Side-chain changes in a minibinder against a clan AA aspartic protease

The target was a clan AA aspartic protease from an unclassified Chamaesiphon.

Target sequence, possibly a single domain: MTMFGRVNRSREAILKLVILGDENLKVAVDAVIDTGFNGDLILPLETISELGLKIQGYQKAILGDGTISQFQVYAATVIWDGARKLVEVNAATSGALIGMGLLEGYKLEVDSIPDGVVTIGVLEL

Starting binder sequence: MSPEEKFLELLKKELGMELTDSQGKKFFAGLSEDFPDNSFLKNEEASEKFIENHKDEILKIYKEVQ

The two are predicted to dock like this:
């Protein structure tokens, strides 16, 4: 099937994404599609806490000043292409982002105007 | 046919609604905002049940994309 979203007034391609937590918890978030992010999903810390997402591990990054920072990695189940999919989640203070990891195997089309349609469909080879 | 094309055929059959290709994309973007798991496209039975249960929302979005 095809997933449909919209371009907002801030020139961001938005997809509304359902994220499942523990027990019967779930939320829908407006996630920005970010082809510059190579992971699966970034979520705000508040959303991670609300859903009770579990720490899966840790990652290290070298910051612009050369120092090493460590940050936690979580796991979450999302509704992707009409099905449950387990994804890796990085925490941030920003809003939710969808990365190239989730987009793998899909064709992204963006009508790059305000209220333009965003479509994500299975890539046909 | 895609699930989307089948859903639009059901809309035409059940409610007399027709959409251009551009209107159809905008229509599904609107539905996805209110029903973000897209369960209404899962199969024909789900689509038929959704149309029967959400006529007012469907009509609202249809008018918005005209």
């Amino acid at each position: 099937m095809t997933m449909f979203g919209r371009v907002n007034r801030s020139r961001e391609a938005i997809l509304k994404l359902v994220i499942l937590g523990d027990e019967n918890l779930k939320v829908a978030v407006d996630a920005v599609i970010d082809t510059g992010f190579n992971g699966d999903l970034i979520l705000p810390l508040e959303t991670i806490s609300e859903l009770g997402l579990k720490i899966q591990g840790y990652q290290k990054a070298i910051l612009g000043d050369g120092t090493i920072s460590q940050f936690q990695v979580y796991a979450a189940t999302v509704i992707w292409d009409g099905a449950r999919k387990l994804v890796e989640v990085n925490a941030a203070t920003s809003g939710a982002l969808i990365g190239m990891g989730l987009l793998e195997g899909y064709k992204l089309e963006v009508d790059s105007i305000p209220d333009g349609v965003v479509t994500i469909g299975v890539l046909e080879l | 046919m895609s699930p989307e094309e089948k859903f639009l055929e059901l809309l035409k059959k059940e409610l007399g609604m027709e959409l251009t290709d551009s209107q159809g994309k905008k229509f599904f973007a609107g539905l996805s905002e209110d029903f973000p798991d897209n369960s209404f496209l899962k199969n024909e039975e789900a689509s038929e049940k959704f149309i029967e249960n959400h006529k007012d929302e469907i009509l609202k979005i249809y008018k918005e994309v005209q």

All structures and binding outcomes were computed from models, and none was measured.

1. Introduced into the starting binder's second helix, E33W was predicted to be neutral for binding. The glutamate had only grazed target K16, whereas tryptophan lay against target I14, K16 and D30. Binder A29 also reached target V117, but binder K26 lost its backbone hydrogen bond to target R6, so gains and losses may have cancelled. The starting design remained the current lead.

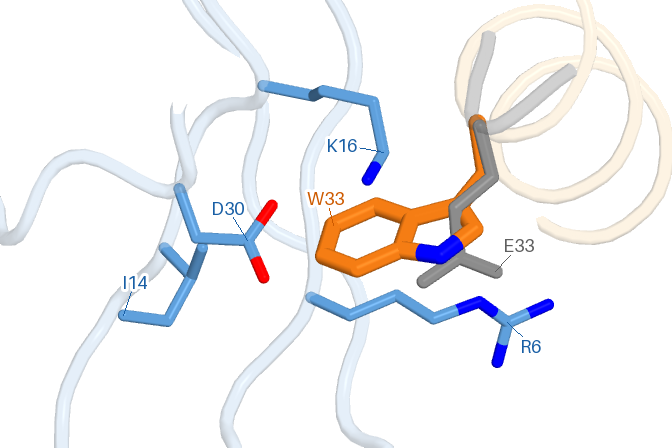
E33W beside target R6, I14, K16 and D30, with the old side chain gray, the new one orange and target residues blue. These views use one predicted model apiece and draw its polar contacts as dashes; the text follows the consensus of the predictions, so the two can differ.

2. With A29D and E33D, both in the second helix, the binder's predicted hold loosened sharply. Binder A29 had rested on target R6, but the variant could not be placed reliably. A carboxylate may be poorly accommodated in that spot, although neither change was tested alone.

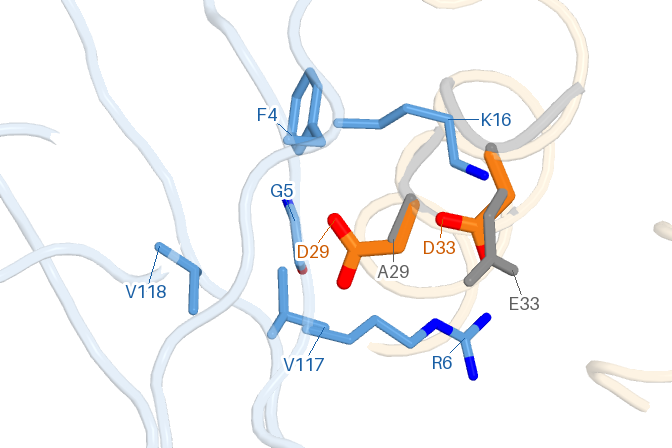
A29D and E33D overlaid on the earlier design's pose, near target F4, R6, K16 and V117.

3. The binder carrying E4L in the first helix and F28K in the second underperformed the current lead in predicted binding. Both new side chains still met target F4, but leucine gave up the glutamate's contact with target M1 and its hydrogen bond to the target T2 backbone. Binder K26 and A29 also let go of target R6. New salt bridges, from binder K25 to target D111 and binder E33 to target R6, apparently did not compensate.

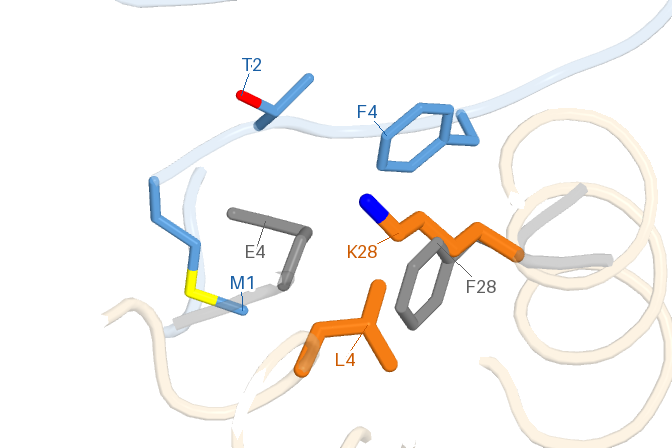
E4L and F28K with target M1, T2 and F4.

4. Making A29F together with the loop change P36N was predicted to compromise binding severely. Alanine had sat against target R6, and proline against target K16 and V18. No dependable arrangement emerged, so crowding by phenylalanine and loss of proline's rigidity were only possible explanations.

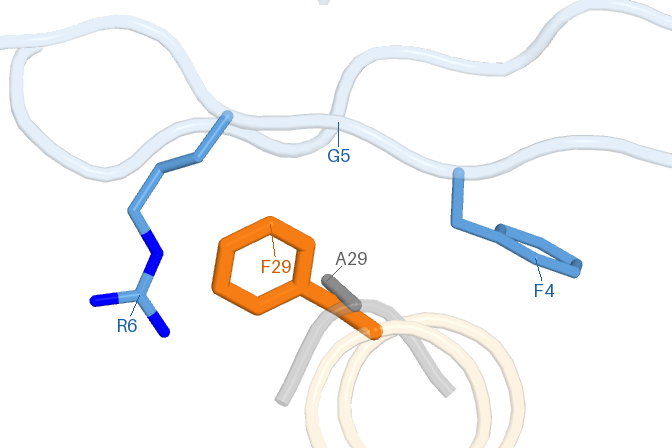
A29F with target F4, G5 and R6.

5. In the second helix, G30K was a predicted improvement for binding. Glycine had scarcely reached target R6, and lysine put a positive charge near that arginine, which would not explain a gain. However, binder E33 formed a salt bridge with the same arginine as binder K26 lost its backbone hydrogen bond there. That bridge, or lysine's greater preference for helices, may have helped. This variant became the current lead.

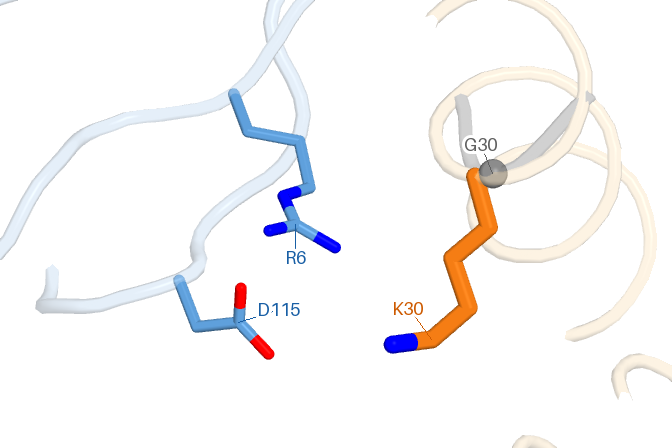
G30K with target R6 and D115.

6. With E33I, the modelled grip on the target weakened. Isoleucine made a backbone hydrogen bond to target K16 but could not keep the salt bridge to target R6, and binder K25 slipped off target V117. Losing the bridge plausibly mattered, since the neutral E33W had been made before that bridge existed.

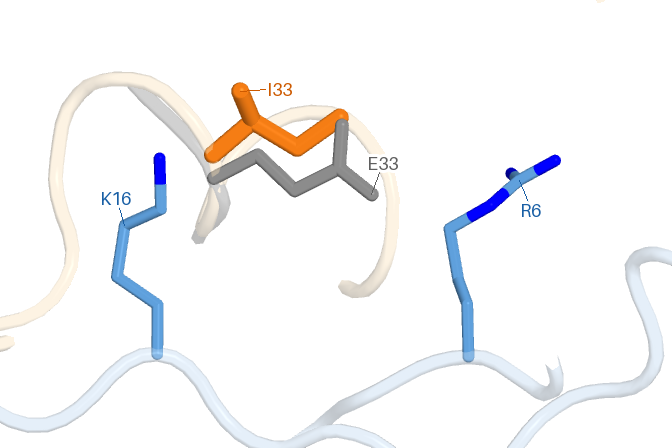
E33I with target R6 and K16.

7. The variant combining F28M with the loop change N38Q outperformed the current lead in computed binding. Methionine preserved the contact with target F4. Where asparagine had only brushed the target, the longer glutamine lay against target M1 and hydrogen-bonded to the target T2 backbone. Binder E4 exchanged its contact with target M1 for a further hydrogen bond to target T2. The loop's added reach may have helped, but the changes were not separated. Both were carried forward.

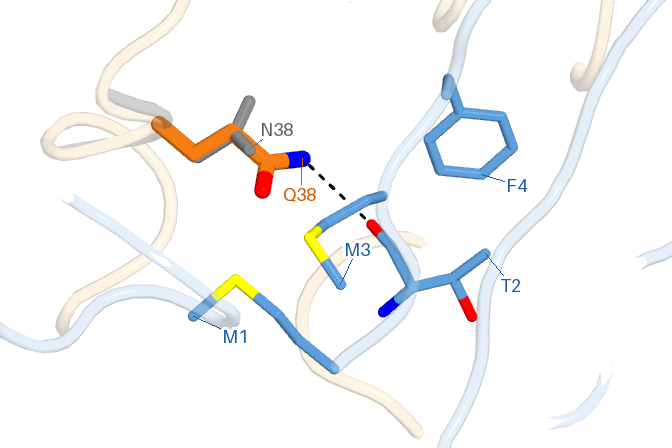
N38Q with target M1, T2, M3 and F4.

8. Placing D37F in the binder's loop was expected to impair binding greatly. Aspartate had nestled against target I79, so a hydrophobic replacement might have seemed suitable, yet the variant had no trustworthy docking position. The ring may have been too large, or aspartate may have supported the loop's shape.

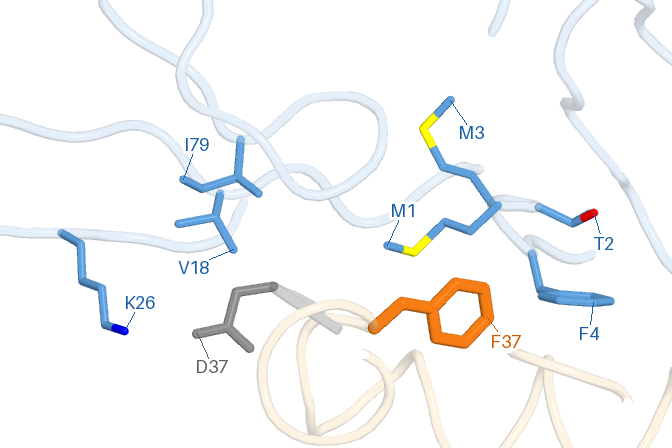
D37F overlaid on the earlier design's pose, near target M1, M3, V18 and I79.

9. On its own, M28K was a large setback for predicted binding. Lysine still touched target F4, but binder K25 left that ring and paired with target D111, while binder A29 shifted from target R6 to V117. Both phenylalanine and methionine had served at binder position 28, suggesting that a charge was unwelcome beside the target's aromatic ring.

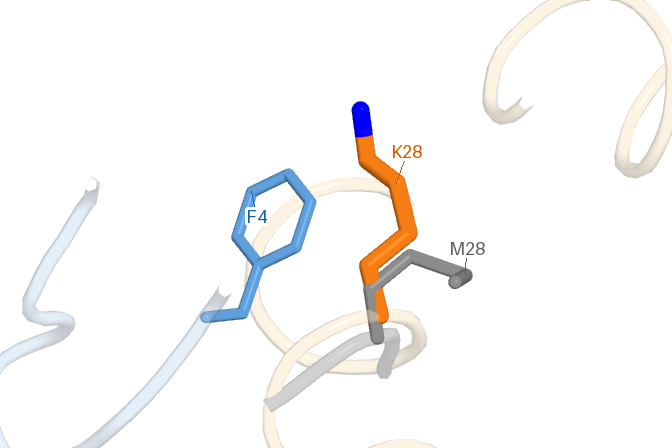
M28K with target F4.

10. With E4P, the binder's computed hold slackened. Proline kept the contact with target F4 but lost the packing and hydrogen bonds at target T2. Farther away, binder K25 came off target F4 and binder A29 came off target R6, hinting that proline's constrained backbone altered how the helices sat.

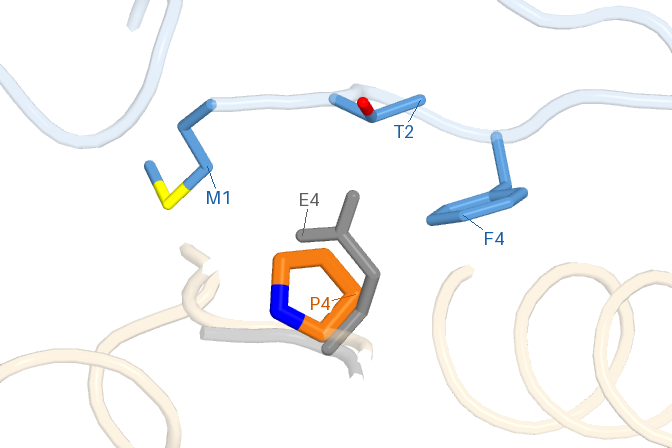
E4P with target M1, T2 and F4.

11. The binder bearing E4H roughly matched the current lead in predicted binding and was not adopted. Histidine also kept target F4 and gave up target T2, and binder L41 lost touch with target M1. The hydrogen bonds to target T2 therefore seemed dispensable. Unlike proline, this polar replacement left the second helix's contacts intact.

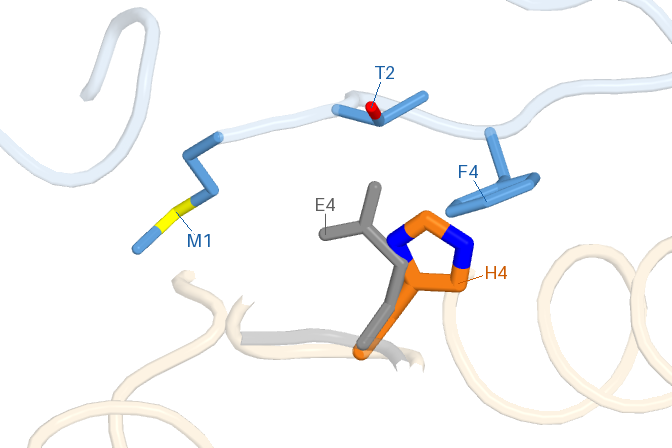
E4H with target M1, T2 and F4.

12. Pairing E4L with the loop change L41V was predicted to damage binding badly. Binder L4 retained only target F4, and the shorter V41 hardly reached target M1, which its predecessor had leaned on. Binder A29 also lost target R6, and binder D37 lost target I79. Either change could have caused this wider loosening.

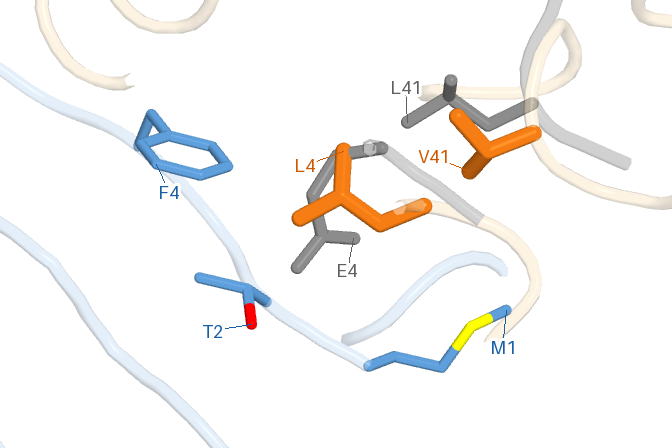
E4L and L41V with target M1, T2 and F4.

13. Introduced together into the loop, P36I and Q38N were a major setback for modelled binding. Proline had covered target K16 and V18, while glutamine had engaged target M1 and T2. The variant's placement was too uncertain to interpret. Both variants lacking binder P36 had fared very poorly, though each carried another change.

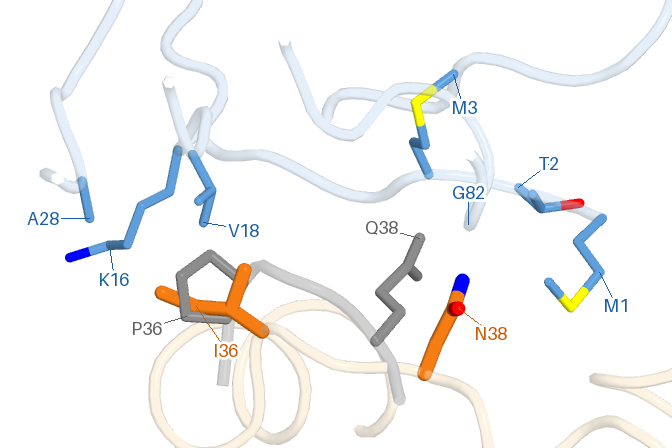
P36I and Q38N with target M1, T2, K16 and V18.

14. With M28K and Q38N, the predicted hold became far weaker. Lysine stayed against target F4, but the shorter asparagine kept no stable contact, forfeiting target M1 and the T2 backbone. Binder K25 again left target F4. M28K alone had been very damaging, so the cost of Q38N remained unclear.

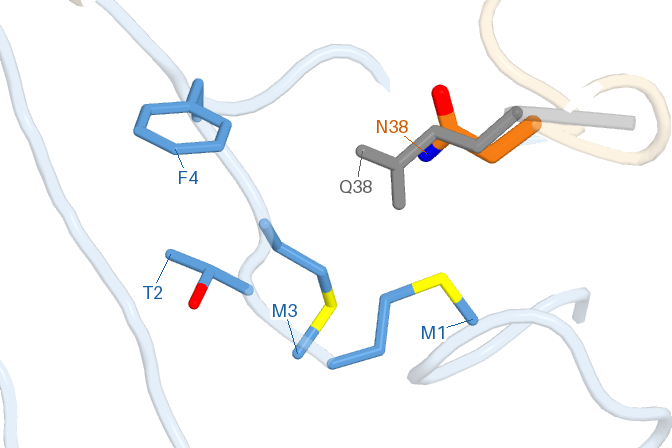
Q38N with target M1, T2, M3 and F4.

15. The variant with K26M in the second helix and Q38Y in the loop surpassed the current lead in predicted binding. Lysine had only skimmed target V117, whereas methionine settled against both R6 and V117 of the target. Tyrosine spanned target M1 and M3 and hydrogen-bonded to the target backbone at F4 instead of T2. Binder S32 also gained a hydrogen bond to the target F4 backbone, and binder E4 regained target M1. Broader nonpolar contact and backbone bonding probably contributed, with neither change isolated. This became the current lead.

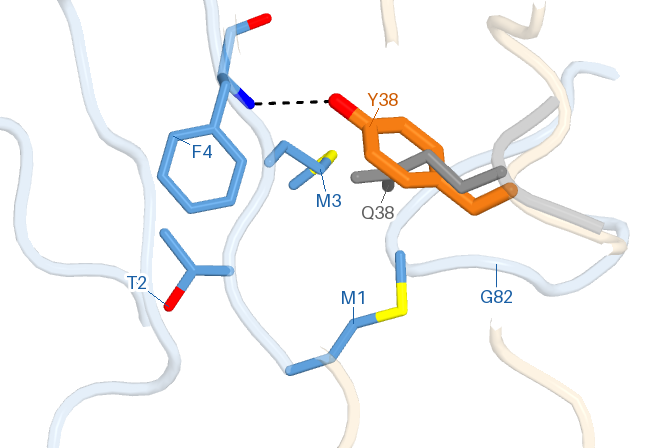
Q38Y with target M1, T2, M3, F4 and G82.

16. Making G24K and S32A in the second helix was expected to leave binding about the same. Binder position 24 had no lasting target contact before or after. Alanine removed serine's hydrogen bond to the target F4 backbone, and binder K25 lost its contact with that residue. The bond seemed nonessential, unless the new lysine offset its loss. Neither change was kept.

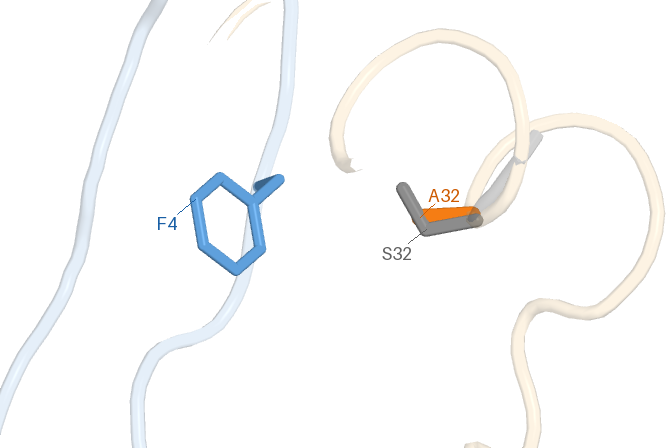
S32A with target F4.

17. Together, E4I and A29W were a severe setback for computed binding. Isoleucine touched target T2 and F4 without glutamate's hydrogen bonds. Tryptophan spread over target F4, G5 and R6, where alanine had met only the arginine. Meanwhile, binder E33 lost its salt bridge to target R6 and sat near the like-charged target D30. The bulky ring may have disrupted that pairing, though its effect was not isolated.

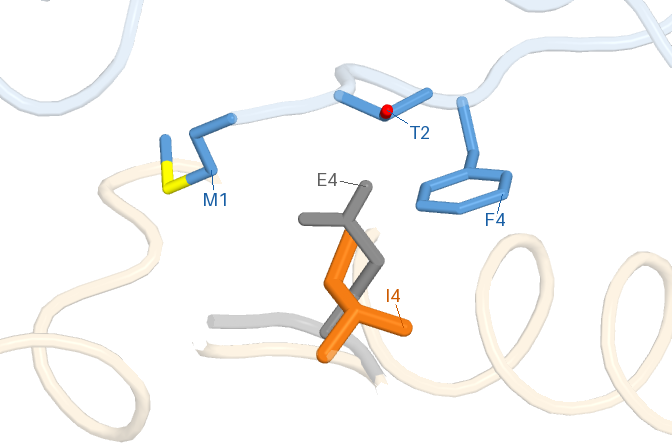
E4I with target M1, T2 and F4.

18. With K25M in the second helix, the predicted grip loosened greatly. Lysine had lain against target F4 and V117, nonpolar partners that might have suited methionine, but no reliable complex emerged. Those contacts did not explain the result. Lysine's charge may have mattered, given its pairing with target D111 in some earlier variants.

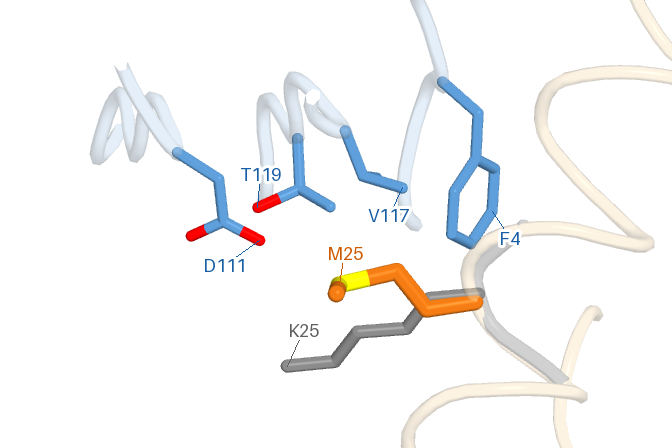
K25M overlaid on the earlier design's pose, near target F4, D111, V117 and T119.

The best design overall was variant 15, which carried K26M, F28M, G30K and N38Y relative to the start. Its interface was modelled with confidence, and its predicted binding was far better than that of the starting design.

Final binder sequence: MSPEEKFLELLKKELGMELTDSQGKMFMAKLSEDFPDYSFLKNEEASEKFIENHKDEILKIYKEVQ

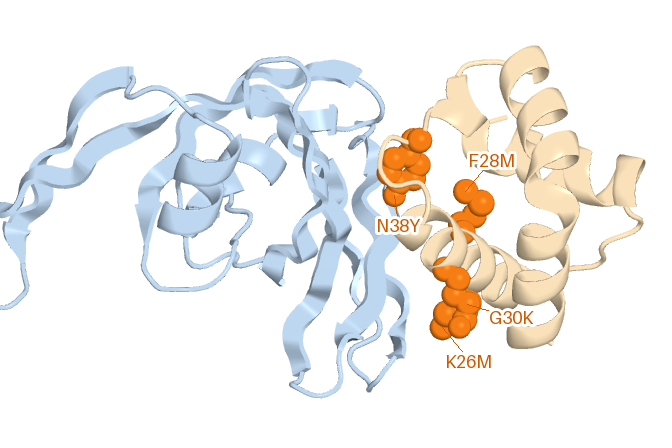
The whole final complex, with the target pale blue, the binder pale orange and side chains that differ from the start as orange spheres.

The predictions favored a binder that covered target M1, M3, F4 and V117 with nonpolar surface and offered target R6 an acidic partner. In the binder's second helix, that meant methionines at positions 26 and 28, lysines at 25 and 30, a small alanine at 29 and glutamate at 33. In its loop, they favored tyrosine at 38, able both to pack and to bond with the target backbone, alongside the original P36, D37 and L41. Binder position 4 did best with polar glutamate or histidine. Support for the choices at 26, 29, 36, 38 and 41, and for methionine over phenylalanine at 28, came only from paired changes.

The clearest binder changes to avoid were lysine at 28, methionine at 25, phenylalanine at 37, proline at 4 and, once the salt bridge had formed, isoleucine at 33. Paired changes also argued against bulky or acidic residues at 29, aliphatic residues at 4, and replacing the proline at 36.